# Shaping a minibinder against a VOC domain protein

The binder covered a surface formed by two helices and an exposed strand of a VOC domain-containing protein from Actinomycetota. Alanines and a leucine gave this surface a nonpolar patch, with charged side chains around it. All structures and changes in binding described here were predicted by a computational model, and none was measured.

Target sequence: MTEQSVQTPIATFDLTVLDTAEPRKLAEFYCAVLGWRIEDASDDWITIRGSGGAGLAFQLAPDHVPPTWPDREVPQQSHLDLNVPNLDVGEQRVVALGARPTGIPGGDSTFRVFLDPSGHPFCLCLNAG

Starting binder, 70 residues: SYDYIIAEILEAYEIADDSVLFFANLYDENGDLIDENNAYFLYIDKEDGHKYAKIRKAATDEILFKVRID

The predicted pose of the binder on its target:
Amino acid sequence: MTEQSVQTPIATFDLTVLDTAEPRKLAEFYCAVLGWRIEDASDDWITIRGSGGAGLAFQLAPDHVPPTWPDREVPQQSHLDLNVPNLDVGEQRVVALGARPTGIPGGDSTFRVFLDPSGHPFCLCLNAG
Amino acid sequence: SYDYIIAEILEAYEIADDSVLFFANLYDENGDLIDENNAYFLYIDKEDGHKYAKIRKAATDEILFKVRID
Repeated sequence: MTEQSVQTPIATFDLTVLDTAEPRKLAEFYCAVLGWRIEDASDDWITIRGSGGAGLAFQLAPDHVPPTWPDREVPQQSHLDLNVPNLDVGEQRVVALGARPTGIPGGDSTFRVFLDPSGHPFCLCLNAG
Repeated sequence: SYDYIIAEILEAYEIADDSVLFFANLYDENGDLIDENNAYFLYIDKEDGHKYAKIRKAATDEILFKVRID
């Protein structure tokens, strides 16, 4: 019996993991940014999740070295892209929560790059609809 | 840190069973404004084998209030 016009996926997506020296602090930051809750927490691992099932986790790395992005001495591991309806409002709100603006790319761009409290770059991307 | 903080809560959101994000105006025990319209976390933390209720300022990590609860 051979069935195949659409490949059956081997796996389903669950979550992305960020290394951090301070899992609880970083988890709280992203809960505030995303409106998510902490799902599971231990001394070395915290999972946060939204109502739609998307997730992030934060793994303790006591010797984590923050990326130096846009410099490449310590390259980013990856980054998150997050949608906002307004870049100026989004920036003010994430800065109030502890993000640091990079000023990149500047100008009339539809996105802006920030550093989270552990130094991971993330983008706020304009989602005008 | 402060022995007493008076919070005028503007908004609050539970992010875990033991953690609340809130926006507030904060005052010291004399009624003097400490901070205006900023984001804070109220949470339970273990320190030196004991449980504490703490308030930290989200943007700076400054601990504004700490009390042992166990």

In the starting complex, the binder's first strand ran beside target R37 and I38, while its other strands and loops faced the helices bearing target E28, A32 and L97. Each variant carried one edit to the template, meaning the best design so far.

## The first strand and the helical face

The first variant changed L to E at position 10, in the binder's first strand, and ranked higher than the starting design. The leucine had made no lasting contact with the target, whereas the glutamate formed a salt bridge with target R93. Binder Y13 also gained a hydrogen bond to the backbone of target A32, and binder F23 and A39 settled against target L97 and A96, respectively. Binder E14 lost its packing and backbone hydrogen bond with target R37. The new charge pair probably helped seat the sheet on the helices, and this variant became the template.

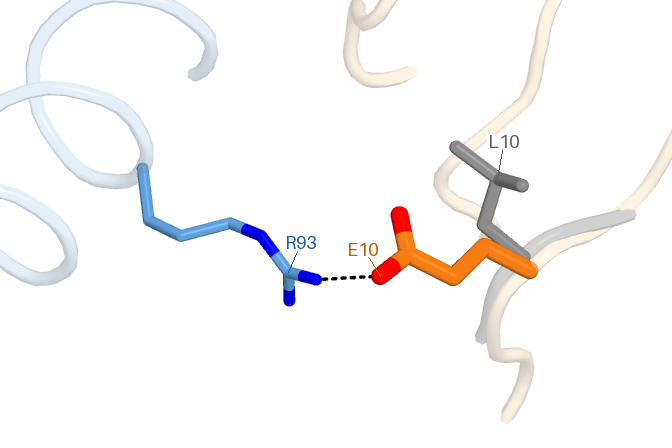
L to E at position 10 near target R93, with the old binder laid onto the new pose, the old side chain gray, the new one orange and target residues blue. In every panel, a dashed line is a polar contact in that particular model; some don't hold up in repeat predictions, and the text doesn't count them.

Changing A to W at position 58 gave a variant that ranked far lower. In the template, this loop alanine rested against target L97, but with tryptophan the binder could not be placed with confidence. The large indole ring probably did not fit a space that had held a methyl group.

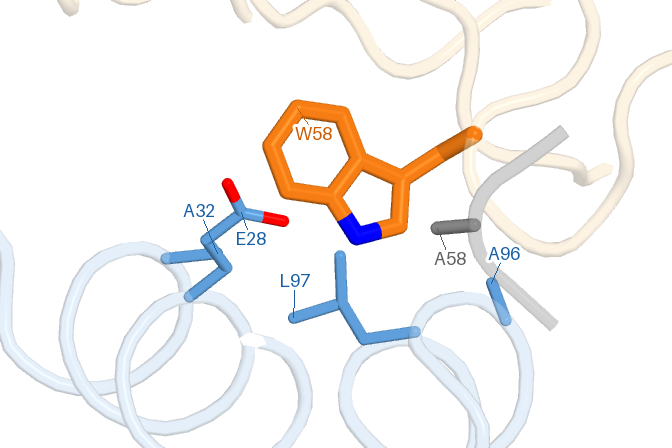
A to W at position 58, with target E28, A32, A96 and L97.

With I to L at position 15, in the first strand, the binder was predicted to bind more weakly. The isoleucine had packed against target E28 and C31, and its backbone had hydrogen-bonded to that of target I38. Leucine kept none of these contacts. The binder shifted, gaining some packing on target A96 and L97, but its E14 and D17 lost their salt bridges to target R37. Isoleucine branches next to the backbone and favors strands, so its shape may have kept the two proteins aligned.

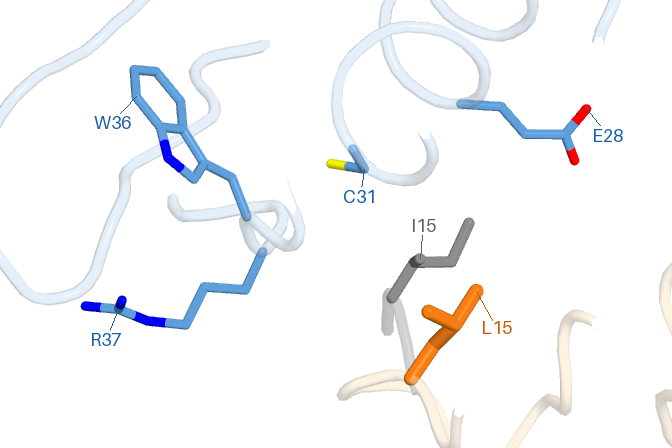
I to L at position 15, with target E28, C31, W36 and R37.

## The binder's sheet and nearby loops

In the second strand, F to R at position 23 ranked lower. The phenylalanine had lain against target R93 and L97, while the arginine found no stable partner. Binder A39 lost its packing on target A96 and L97, and the salt bridge from binder E11 to target R93 disappeared. New hydrogen bonds elsewhere did not compensate. A positive side chain seemed poorly suited to a site bordered by a leucine and another arginine.

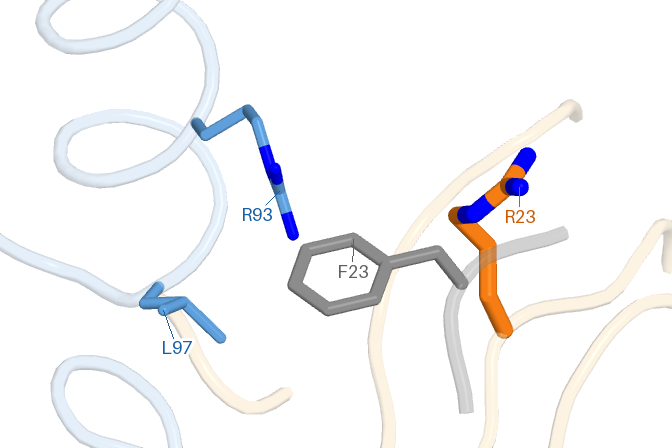
F to R at position 23, with target R93 and L97.

The edit K to S at position 66 left the ranking essentially unchanged. Neither residue engaged the target from this site in the fifth strand, which probably explained why removing a charge mattered so little. The template kept its lysine.

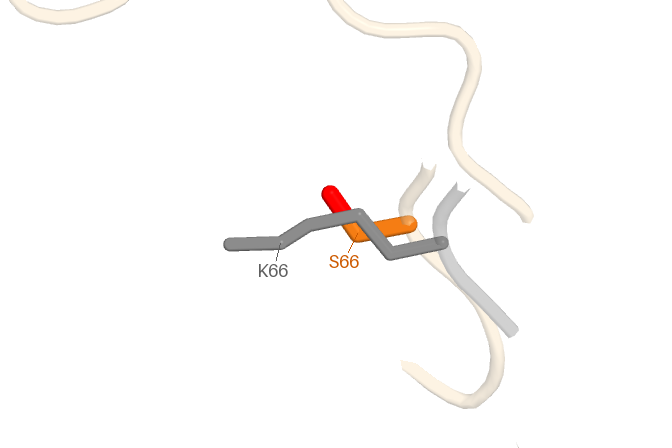
K to S at position 66, with no target residue near enough to be drawn.

A variant with F to R at position 41, in the third strand, was predicted to bind more weakly. The arginine packed against target E28, as the phenylalanine had, and added a salt bridge to it. However, binder R56 lost its own bridge to that glutamate, and binder Y13 lost its hydrogen bond to target A32. The new charge pair apparently just displaced an existing one, at the cost of an aromatic ring.

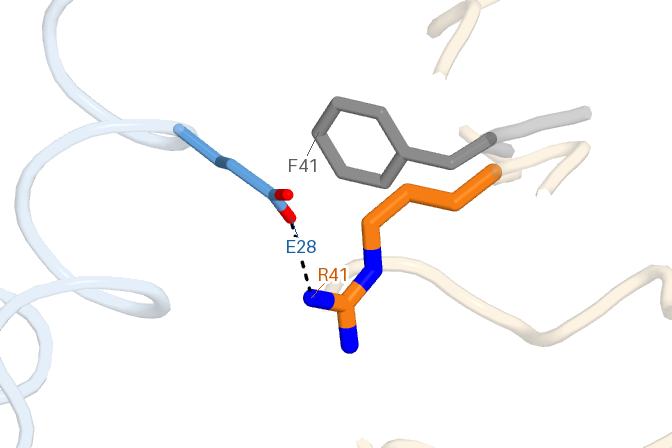
F to R at position 41, beside target E28.

In the loop after the first strand, D to H at position 18 ranked about level with the template and was not kept. The aspartate had formed a salt bridge with target R24 in the starting design but only grazed it in the template. Histidine made no lasting contact, so little seemed to have been lost.

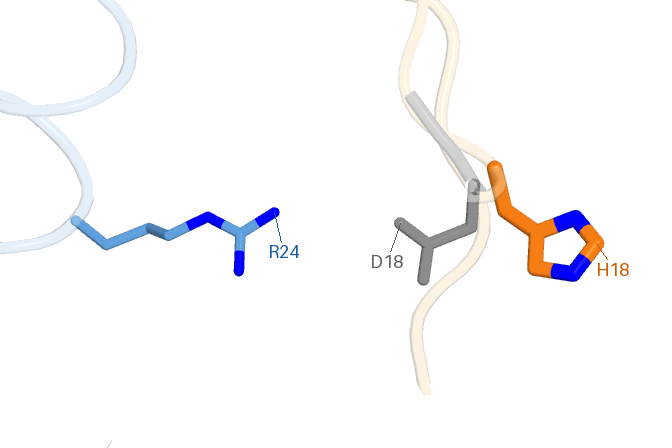
D to H at position 18, near target R24.

The variant carrying L to E at position 21 ranked far lower. The leucine had reached from the second strand to target A32, and with glutamate no reliable arrangement of the complex emerged. Burying a carboxylate against a nonpolar surface strips away its water without supplying a partner, a likely cause here.

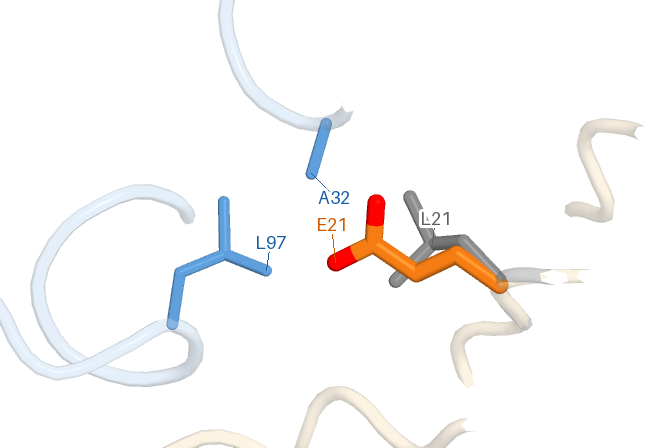
L to E at position 21, with the variant laid onto the earlier design's pose beside target A32 and L97.

## The loops at the interface margins

With A to G at position 58, the design ranked lower. Where alanine had packed against target L97, glycine only skimmed target A96, L97 and G98. Binder F23 also lost contact with target L97, although binder F41 gained it and binder A59 formed a backbone hydrogen bond with target A96. Together with the tryptophan result, this suggested a space that suited a methyl group and little more.

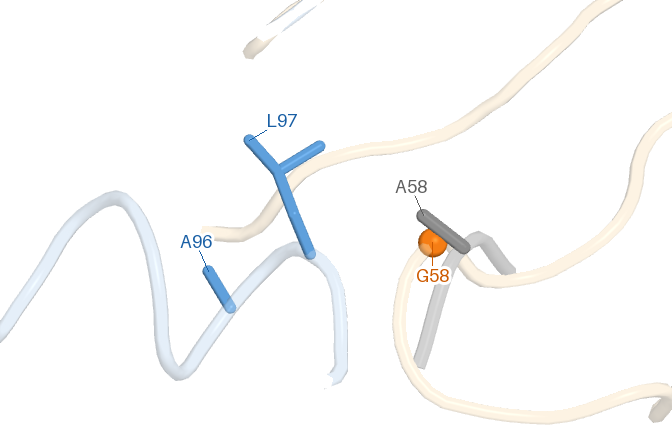
A to G at position 58, with target A96 and L97.

Changing D to P at position 18 produced a binder predicted to bind more weakly. The faint contact with target R24 vanished, and neighboring binder D17 lost its salt bridge to target R37. Since histidine had been tolerated, the missing charge was an unlikely cause. Proline restricts the backbone and may have bent the loop so that D17 fell out of position.

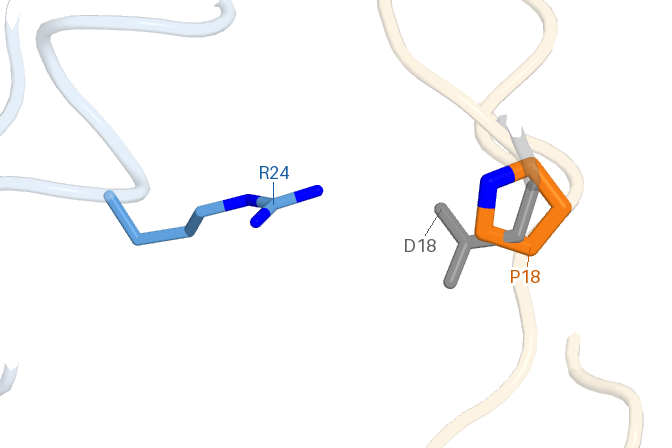
D to P at position 18, near target R24.

The edit A to G at position 59 ranked far lower. This loop alanine had only brushed target V95, A96, L97 and G98, yet the glycine variant could not be positioned with confidence. Such light contacts did not explain so large an effect. Glycine may have loosened the loop that also carried binder A58.

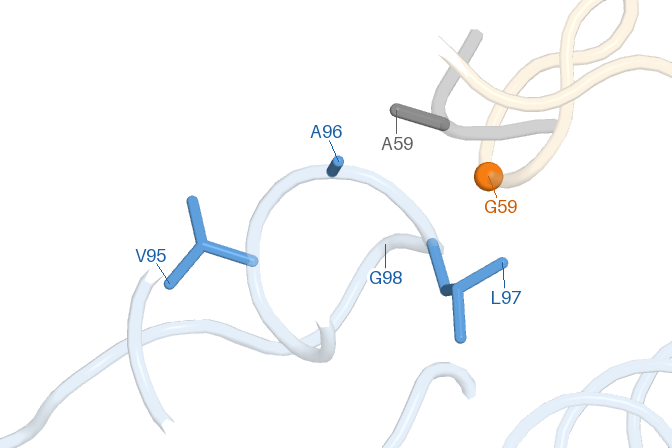
A to G at position 59, with target V95, A96, L97 and G98.

At the same site, A to D at position 59 ranked lower than the template. Aspartate brushed the same target residues as alanine, but binder Y13 lost its hydrogen bond to target A32, and binder F23 came away from target L97. A negative charge may have been unwelcome near the carbonyls that end the target helix. Alanine, being neither charged nor very flexible, appeared to suit this loop better than either replacement.

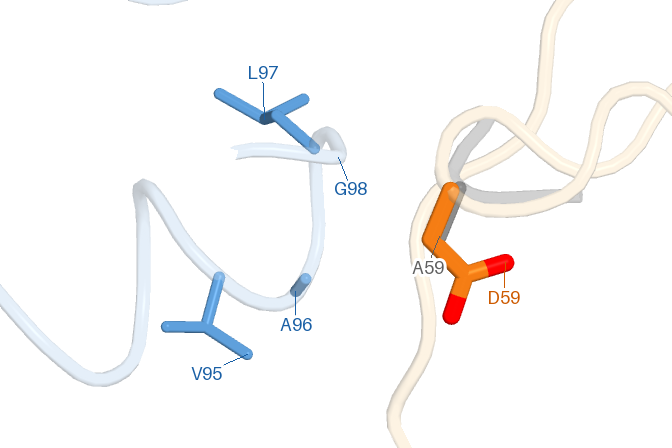
A to D at position 59, with target V95, A96, L97 and G98.

## The strands facing the target's charged residues

A binder with F to K at position 23 was predicted to bind more weakly. Lysine did not replace the ring's packing against target R93 and L97. As with arginine, binder E11 lost its salt bridge to target R93 and binder A39 left target A96. The two results pointed to a need for nonpolar bulk, though they could not separate losing the ring from adding a positive charge.

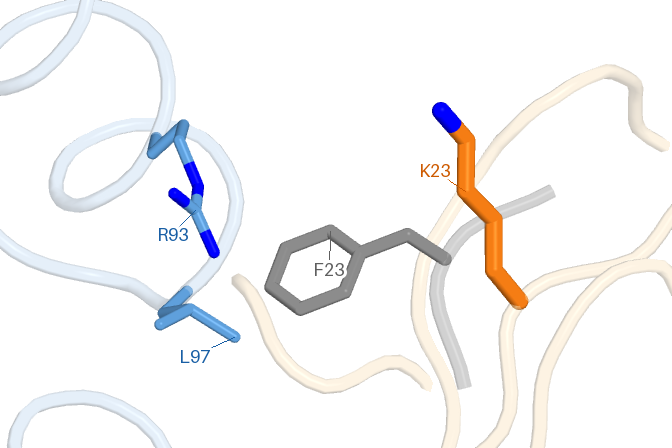
F to K at position 23, with target R93 and L97.

In the second strand, S to L at position 19 ranked higher. The serine had hydrogen-bonded to target E28 in the starting design but had no persistent contact in the template. Leucine packed against that glutamate, with no other contacts changing. A glutamate has nonpolar carbons beneath its charged tip, and covering them plausibly supplied the gain. The new template carried both E10 and L19.

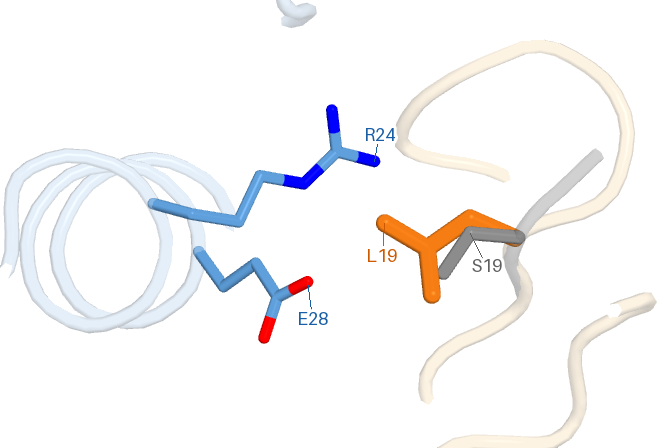
S to L at position 19, with target R24 and E28.

The edit E to L at position 10 restored the starting residue and ranked lower. The salt bridge to target R93 disappeared, with no leucine contact in its place, and binder E14 lost its bridge to target R37. This reversal supported the value of glutamate here, and E10 stayed.

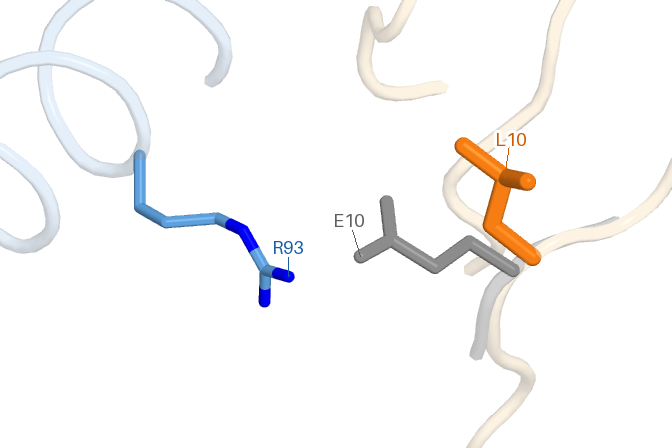
E to L at position 10, near target R93.

With N to F at position 38, in the third strand, the binder was predicted to bind more weakly. The asparagine had made glancing contact with target A96, and the phenylalanine found no steady partner. That small change did not clearly account for the result, though the ring may have been left exposed to water.

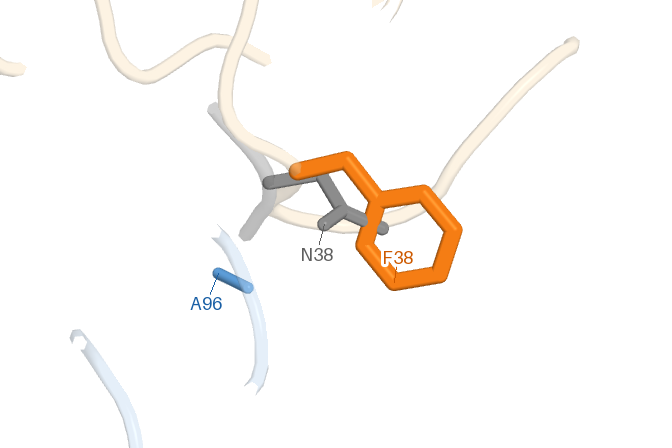
N to F at position 38, near target A96.

Changing E to Q at position 14, in the first strand, gave a design that ranked lower. Glutamine kept the backbone hydrogen bond to target R37 but could not keep the salt bridge. Because the two side chains are nearly the same size, the comparison pointed to the negative charge as the useful feature.

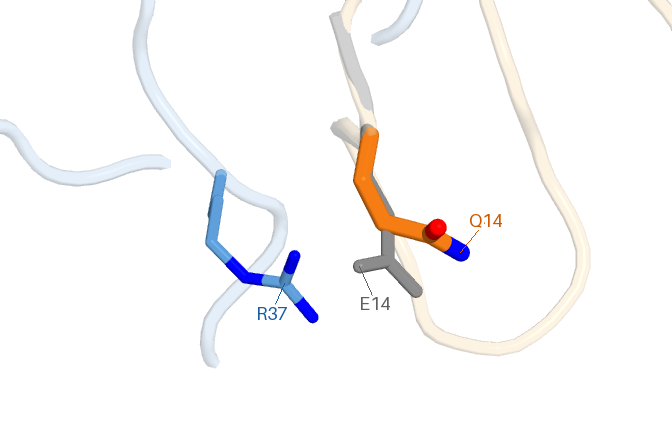
E to Q at position 14, beside target R37.

## The nonpolar patch around target L97

The variant with A to I at position 58 ranked far lower. Both residues packed against target L97, so the contacts alone did not explain the drop. Alongside tryptophan and glycine, the result suggested a narrow size limit, with larger residues crowding the loop and glycine leaving it underfilled.

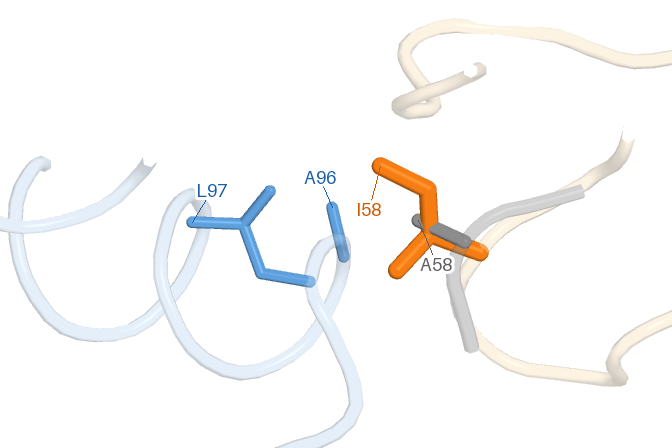
A to I at position 58, with target A96 and L97.

With L to I at position 21, in the second strand, the binder was predicted to bind far more tightly. Leucine had packed against target A32 alone, whereas isoleucine reached both A32 and L97. Binder E14 also regained its packing against target R37. Moving the branch point apparently let one nonpolar side chain span both helices, and isoleucine's preference for strands may have helped. This edit was kept.

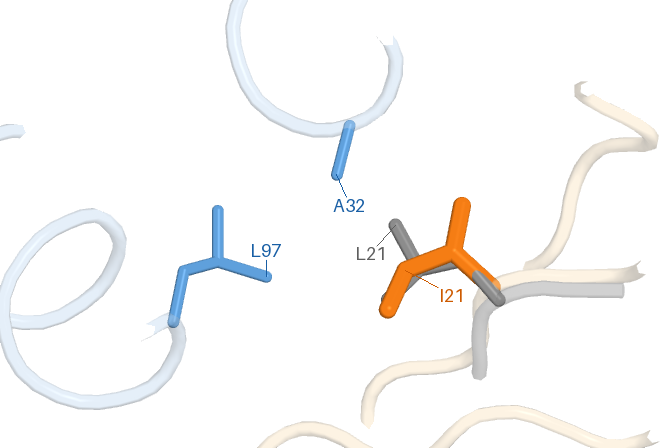
L to I at position 21, with target A32 and L97.

## The whole interface

The best design combined L to E at position 10, S to L at position 19 and L to I at position 21. It ranked far higher than the starting design, and its interface was predicted with confidence.

Final binder: SYDYIIAEIEEAYEIADDLVIFFANLYDENGDLIDENNAYFLYIDKEDGHKYAKIRKAATDEILFKVRID

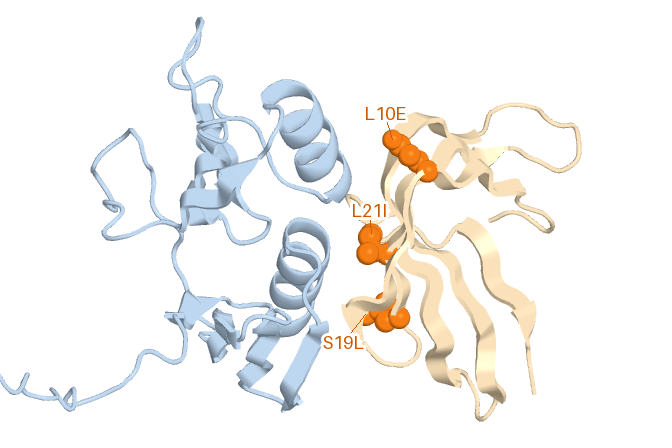
The final complex, with the target pale blue, the binder pale orange and the side chains that differ from the start shown as orange spheres.

The predictions favored a closely fitted nonpolar center, with binder I21 spanning target A32 and L97, binder F23 against target R93 and L97, and binder L19 and F41 over target E28. Isoleucine was also preferred at binder position 15, where the backbone paired with target I38. Around this center, they favored acidic side chains facing the target's arginines, especially binder E10 at target R93 and binder E14 at target R37. Binder E11 and D17 made similar pairs but were never edited. Alanine was the best residue tried at loop positions 58 and 59.

The predictions disfavored charge in place of nonpolar packing at binder positions 21, 23 and 41, bulk at 58, glycine at 58 or 59, aspartate at 59, phenylalanine at 38 and proline at 18. They also distinguished leucine from isoleucine at positions 15 and 21, where this target appeared to want a side chain branched close to the backbone.